The starting design was a 120-residue nanobody (VHH) that found no well-defined position on its target, the type II nicking enzyme V.NaeI (vsr) from Lentzea aerocolonigenes. All structures and outcomes described here were computed, and none was checked by experiment.

Target sequence: MSDKSSRAAARARAHASGTYPAPLNAGRSRNMQANRRSGTKPEAALRSALFKLGYRYRKDFLLRLGDGVKVKPDIVFTARKVAVFIDGCFWHVCPDHGRQPTTNEWYWSPKLRRNVERDRTVNQSLTNAGWRVLRVWEHEELQDAVAAVVDTLHHLEHGFDTSAED

Starting design: DVQLVESGGGLVQAGGSLRLSCAASGFTFSQYHMYWGRQAPGKGREWVSDISYSGGSTYYASSVKGRFTISRDNAKNTLYLQMNNLKPEDTALYYCVKETYEYSQYEDSWGQGTQVTVSS

Here is the predicted structure of the unmutated complex.
Amino acid sequence: MSDKSSRAAARARAHASGTYPAPLNAGRSRNMQANRRSGTKPEAALRSALFKLGYRYRKDFLLRLGDGVKVKPDIVFTARKVAVFIDGCFWHVCPDHGRQPTTNEWYWSPKLRRNVERDRTVNQSLTNAGWRVLRVWEHEELQDAVAAVVDTLHHLEHGFDTSAED
Amino acid sequence: DVQLVESGGGLVQAGGSLRLSCAASGFTFSQYHMYWGRQAPGKGREWVSDISYSGGSTYYASSVKGRFTISRDNAKNTLYLQMNNLKPEDTALYYCVKETYEYSQYEDSWGQGTQVTVSS
């Protein structure tokens, strides 16, 4: 009970950051993670879906930011300055599946904390350089991830982000 | 090849101080988080302290917080650990470690270590 409440609160905080979209349908059972290790990685599934819809992007494109930070987003829309990351649940400590390890905790606990901190630093560096950052969890439904990318691109085509409207 | 060369260890009386250094080469030092680990005789490895790539964030194990200070000089490709008020339980082989993003512990690069021995 309390564990499910804590995860729900963590998910709400991740959504509130503005970089992790809320799911379109909470009841969906299939997700991008289901394609992992079957020969289709989550990023490949999202790339393929966007490509079939007519979107064109760079994959694994190295961005060199002015503060010395280098980052390789999973999908890059260079003209629109949109960077998309597919976050692995373990490595980025997702609200639903993230856990503190009990084996080799001396190594994994500080490493997972550093990964979360690095994600925040990367998001800030990209934002400071004029990029819109979109992060989706590997556990998200493929259709939800596609919709989030499309929505982000449509907002930029109309010249607004949500905070600028206020 | 990644090279991490620790120095500054030695024998010191309890309550004393040492400053460890780690000279790094073979990678772009300023782009990586770095940390210190240690291993006491007959014990498992322990994380001691880490520092972000820019030096802006530092973290410490509870056993050393307030006594140890991690720092880095990105212009000199050097990681430091200032150790004050040393205790016999700080006796260990101290390792400089380059973190590898999203890899297992087997992918981090470890130096050969520098011995710190604290006498009572």
């Amino acid at each position: 009970m309390s564990d499910k409440s804590s995860r729900a609160a963590a998910r709400a905080r991740a959504h509130a950051s503005g970089t992790y979209p809320a799911p379109l349908n909470a009841g969906r059972s299939r997700n991008m993670q289901a394609n992992r290790r079957s020969g289709t990685k989550p990023e490949a599934a999202l790339r393929s879906a966007l490509f079939k819809l007519g979107y064109r992007y760079r994959k694994d494109f190295l961005l060199r930011l002015g503060d010395g930070v280098k980052v390789k987003p999973d999908i890059v829309f260079t003209a629109r300055k949109v960077a998309v990351f597919i976050d692995g649940c373990f490595w980025h400590v997702c609200p639903d599946h993230g856990r503190q390890p009990t084996t080799n905790e001396w190594y994994w606990s500080p490493k997972l904390r550093r990964n979360v901190e690095r994600d925040r630093t990367v998001n800030q560096s990209l934002t400071n350089a004029g990029w819109r950052v979109l992060r989706v969890w590997e556990h998200e439904e493929l259709q939800d991830a596609v919709a989030a990318v499309v929505d982000t691109l449509h907002h930029l085509e109309h010249g607004f982000d949500t905070s600028a409207e206020d | 090849d990644v090279q991490l060369v620790e120095s500054g260890g030695g024998l010191v009386q309890a309550g004393g101080s040492l400053r460890l250094s780690c000279a790094a080469s073979g990678f772009t030092f300023s782009q990586y988080h770095m940390y210190w680990g240690r291993q006491a005789p007959g014990k498992g490895r322990e994380w001691v302290s880490d520092i972000s790539y820019s030096g802006g964030s530092t973290y410490y194990a509870s056993s050393v917080k307030g006594r140890f200070t991690i720092s880095r000089d990105n212009a000199k490709n050097t990681l430091y650990l200032q150790m004050n008020n040393l205790k016999p339980e700080d006796t260990a082989l101290y390792y400089c470690v380059k973190e590898t993003y999203e890899y297992s512990q087997y992918e981090d690069s470890w130096g050969q270590g520098t011995q710190v021995t604290v006498s009572s």

Residues are numbered sequentially along each chain, without an antibody numbering scheme.

## Mutant 1: Q31M

The Q31M mutant, altered in CDR1, was expected to bind slightly less tightly than the starting design. Methionine kept roughly the length of glutamine but replaced its polar amide with a nonpolar tip. Neither binder could be placed reliably, so no contact explained the difference.

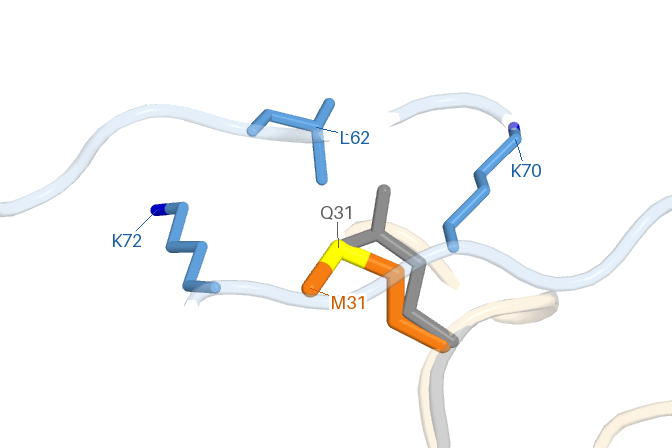
Q31M near target L62, K70 and K72, with the old binder laid onto the new pose, the old side chain gray, the new one orange and target residues blue. Dashes in these pictures mark polar contacts in a single prediction; the discussion ignores those that don't recur across predictions.

## Mutant 2: Q31D

Against the starting design, Q31D was predicted to leave the nanobody a poorer binder. Aspartate brought a negative charge on a shorter side chain. The binder's position remained uncertain, leaving the cause of the loss open.

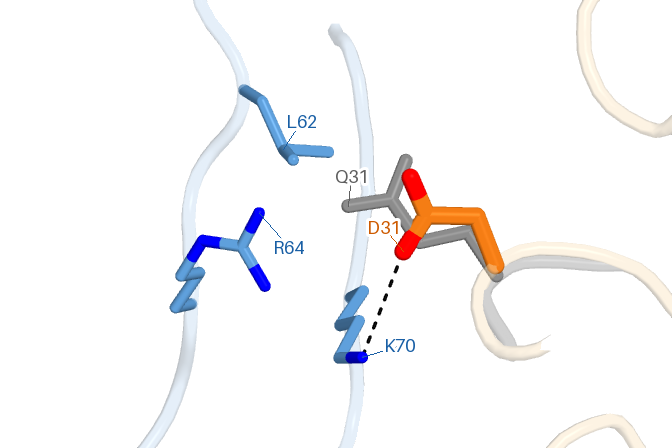
Q31D with target L62, R64 and K70, the old binder overlaid on the new pose.

## Mutant 3: Q31K

Q31K on the binder sent predicted binding down relative to the starting design. Long, positively charged lysine also failed to settle the nanobody, and there were again no dependable contacts to interpret.

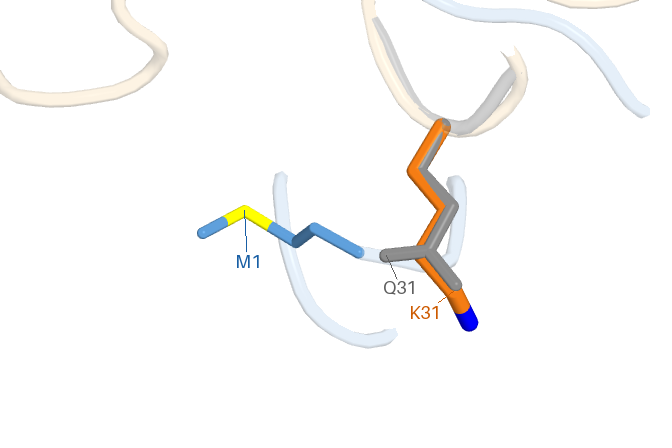
Q31K with target M1, the old binder overlaid on the new pose.

## Mutant 4: Q31E

With Q31E, the computed affinity for the target rose. The binder now took up a defined position, in which E31 lay against target K70 and formed a salt bridge with it. Glutamine had the same length without the charge, and aspartate the same charge without the length, so the gain probably drew on reach and charge together. Q31E was carried forward.

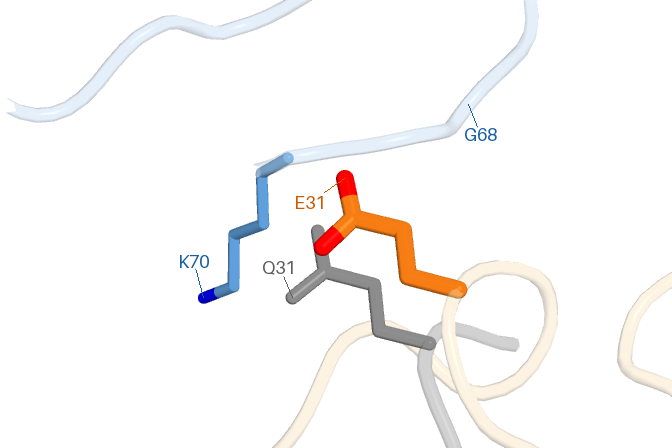
Q31E with target G68 and K70.

## Mutant 5: Y35F

Y35F, in CDR1, amounted to a large predicted loss against the best design so far. Binder Y35 had rested against target R114, but with phenylalanine the nanobody no longer docked convincingly. Only a hydroxyl had been removed, which suggested that this group mattered, although the contacts showed no hydrogen bond to explain why.

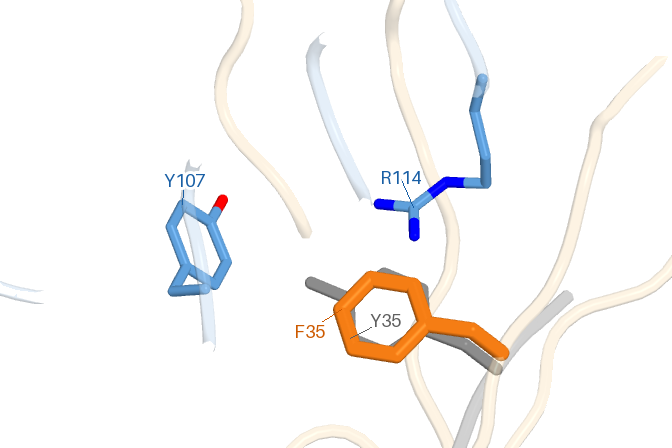
Y35F with target Y107 and R114.

## Mutant 6: E99D

The E99D mutant, altered in CDR3, was expected to bind more tightly than the best design so far. Like the glutamate before it, binder D99 formed salt bridges with target K111 and R114 and lay against R114. The contacts alone therefore did not explain the gain. Possibly the shorter side chain held the same charge in place while giving up less freedom of movement. E99D was kept alongside Q31E.

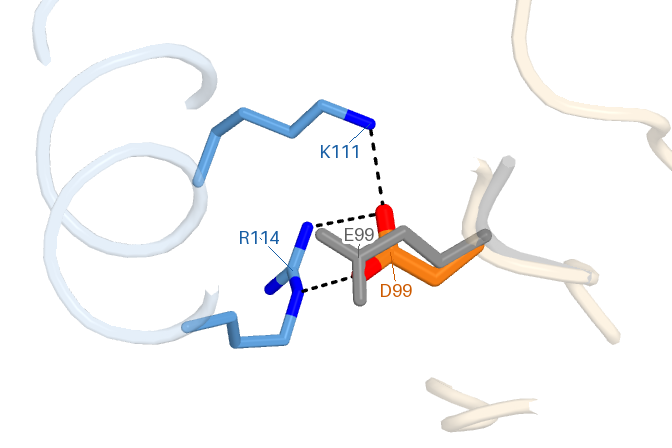
E99D with target K111 and R114, the old binder overlaid on the new pose.

## Mutant 7: E107W

Against the best design so far, E107W in CDR3 was predicted to leave binding essentially unchanged. Binder E107 had no lasting partner, whereas tryptophan leaned on target Y20, P21 and P23, whose rings offered a natural surface for an aromatic group. The nanobody also shifted: its D1 gained a salt bridge with target R7, and its H33 and R45 gained hydrogen bonds to target R118 and the G18 backbone, respectively. These additions brought no clear advantage, and the mutation was set aside.

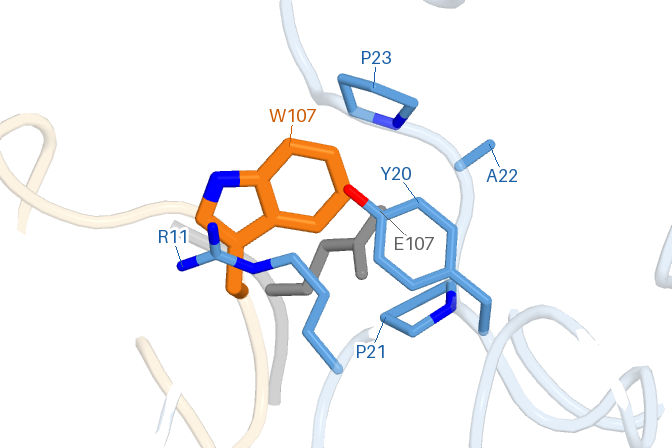
E107W with target R11, Y20, P21, A22 and P23, the old binder overlaid on the new pose.

## Mutant 8: Y35H

Y35H on the binder sent predicted binding far below that of the best design so far. Where tyrosine had lain against target R114, histidine left the nanobody without a reliable placement. Since neither a smaller polar ring nor phenylalanine could substitute, position 35 seemed to need both the size of tyrosine and its hydroxyl.

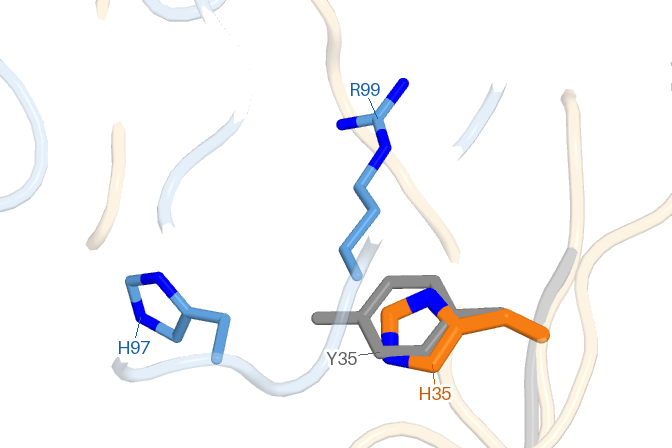
Y35H with target H97 and R99, the old binder overlaid on the new pose.

## Mutant 9: E31H

With E31H, the modelled affinity stayed about where it was. In the best design so far, E31 formed salt bridges with target R64 and K70 and rested on K70. Histidine gave up the bridges, but lay against target G68 and K70 and hydrogen-bonded to the G68 backbone. Elsewhere, new hydrogen bonds joined binder Y53 to target D67, and binder Y103 to target N115 and the W91 backbone. These contacts may have made up for the missing charge, which was evidently not essential here. E31 was retained.

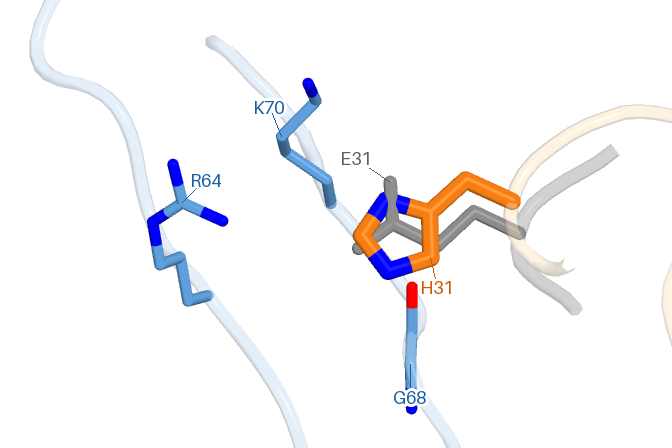
E31H with target R64, G68 and K70.

## Mutant 10: D99S

D99S came out as a large predicted loss against the best design so far. Binder D99 had paired with target K111 and R114, and with serine the nanobody had no clear resting place. Aspartate and glutamate had each supported these salt bridges, which neutral serine could not form, so the negative charge probably served as an anchor.

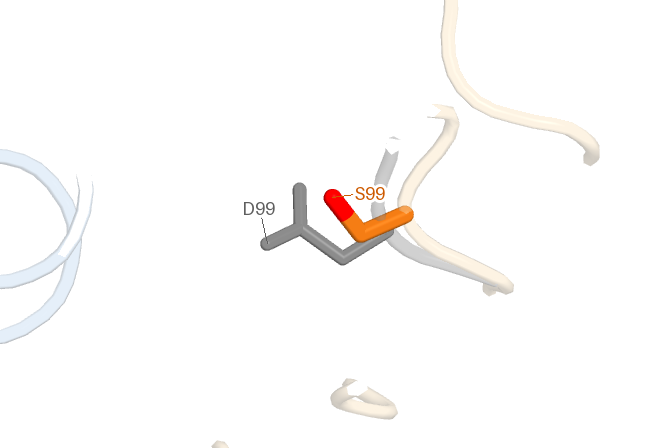
D99S, with the old binder overlaid on the new pose and no target residue close enough to draw.

## Mutant 11: Y32W

The Y32W mutant, altered in CDR1, was expected to bind less tightly than the best design so far. Neither residue touched the target consistently, but the binder moved. Its T100 gained a hydrogen bond to target K111, while its E102 came close to target D74 and D87. Repulsion among these acids may have outweighed the new bond, an indirect cost of the bulkier ring. Y32 stayed.

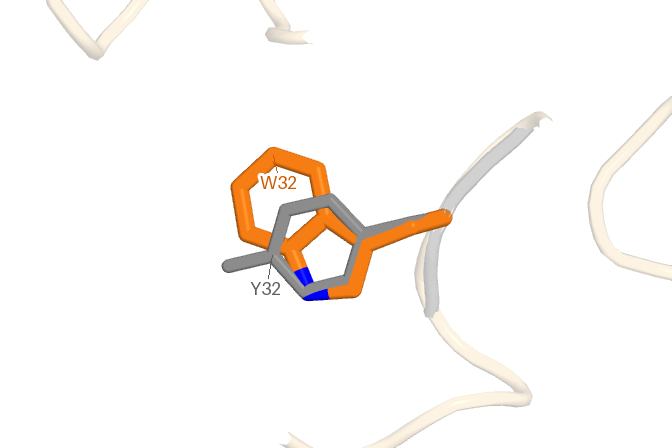
Y32W, with the old binder overlaid on the new pose and no target residue near enough to show.

## Mutant 12: H33Y and Q105T

Against the best design so far, H33Y in CDR1 and Q105T in CDR3 were together predicted to make the nanobody a far better binder. Binder H33 had touched only target R114, whereas tyrosine spread across R114, E117 and R118 and hydrogen-bonded to E117. A broad ring with a polar tip plausibly suited these long, charged side chains. Binder Q105 had lacked a steady partner, but threonine nestled against target W91 and W108, and its backbone hydrogen-bonded to target Y107.

Elsewhere, binder Y53 met target G68, binder S57 hydrogen-bonded to target E117, and binder D99 added a salt bridge with target R118, while binder Y59 lost its packing against E117. Neither mutation was tested alone, so the credit belonged to the pair, and both were carried forward.

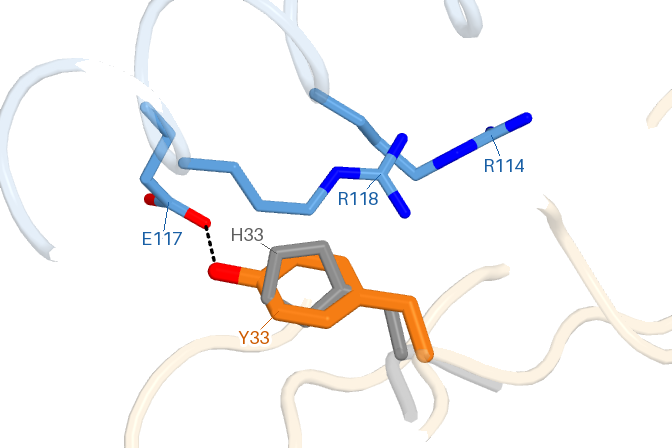
H33Y with target R114, E117 and R118.

## Mutant 13: T105F

T105F on the binder left predicted binding roughly level with the best design so far. Phenylalanine kept the backbone hydrogen bond to target Y107, but lay against target W106 and Y107 in place of W91 and W108. Binder Y103 gained packing with target K111 and N115, and the backbone of binder S104 bonded to target Y107. Meanwhile, binder Y33 lost its packing against target E117, and binder T100 a hydrogen bond to target K111. Gains and losses apparently cancelled, and T105 was retained.

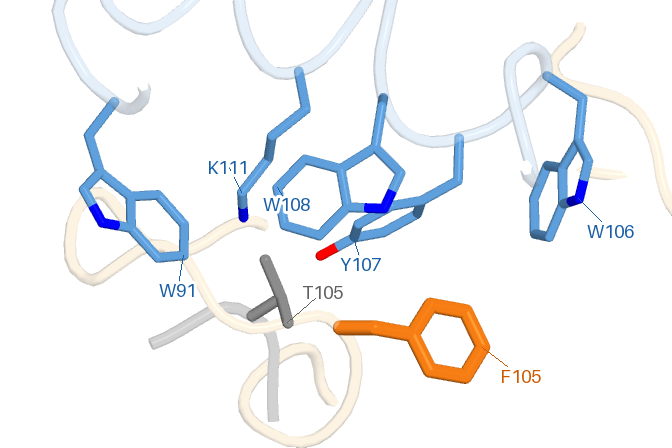
T105F with target W91, W106, Y107, W108 and K111.

## Mutant 14: S30N

With S30N in CDR1, the computed affinity remained near that of the best design so far. Serine and asparagine each only grazed target G68, which probably explained the tolerance. Elsewhere, binder W47 and Y103 met target W106 and R7, respectively, and binder E102 hydrogen-bonded to the target V71 backbone, while binder T100 lost a hydrogen bond to target K111. The mutation was not kept.

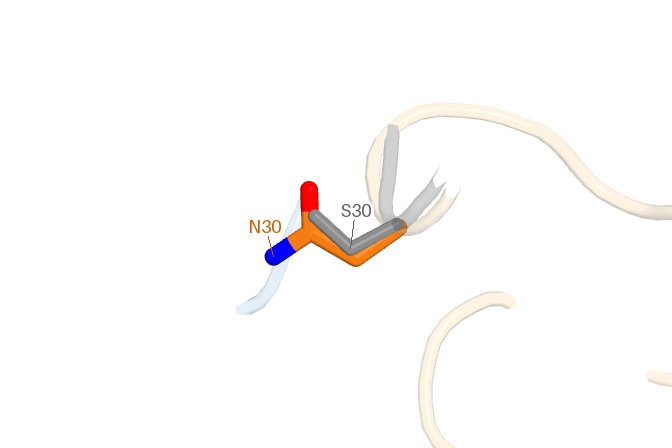
S30N, with the old binder overlaid on the new pose and no target residue within drawing range.

## What the predictions favored

The best design overall was mutant 12, which carried Q31E, H33Y, E99D and Q105T. It was predicted to bind far better than the starting design, and its interface was modelled with moderate confidence.

Final design: DVQLVESGGGLVQAGGSLRLSCAASGFTFSEYYMYWGRQAPGKGREWVSDISYSGGSTYYASSVKGRFTISRDNAKNTLYLQMNNLKPEDTALYYCVKDTYEYSTYEDSWGQGTQVTVSS

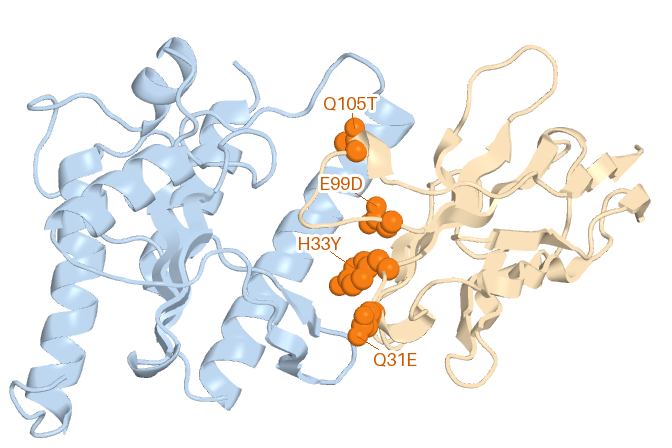
The whole final complex, with the target pale blue, the binder pale orange and the side chains that differ from the start shown as orange spheres.

The predictions favored a binder that met the target's basic helical face with acids and tyrosines. Binder position 99 called for an acid, preferably aspartate, to pair with target K111, R114 and R118, and position 35 for tyrosine against R114. Binder Y33 and T105 were favored as a pair, the first on the same helical face and the second among target tryptophans, although phenylalanine served about equally at 105. Beside target K70, binder position 31 did best with glutamate or histidine. Binder D50, Y53, Y59, Y101 and D108 extended the pattern of acids and tyrosines, but were never varied.

The changes most strongly disfavored were phenylalanine or histidine at binder position 35 and removal of the charge at 99 by serine. The predictions also argued against tryptophan at 32 and against aspartate, lysine or, more mildly, methionine at 31. Tryptophan at 107 and asparagine at 30 offered no clear benefit, so the predicted priority lay in preserving the acids and tyrosines around target K111, R114 and R118.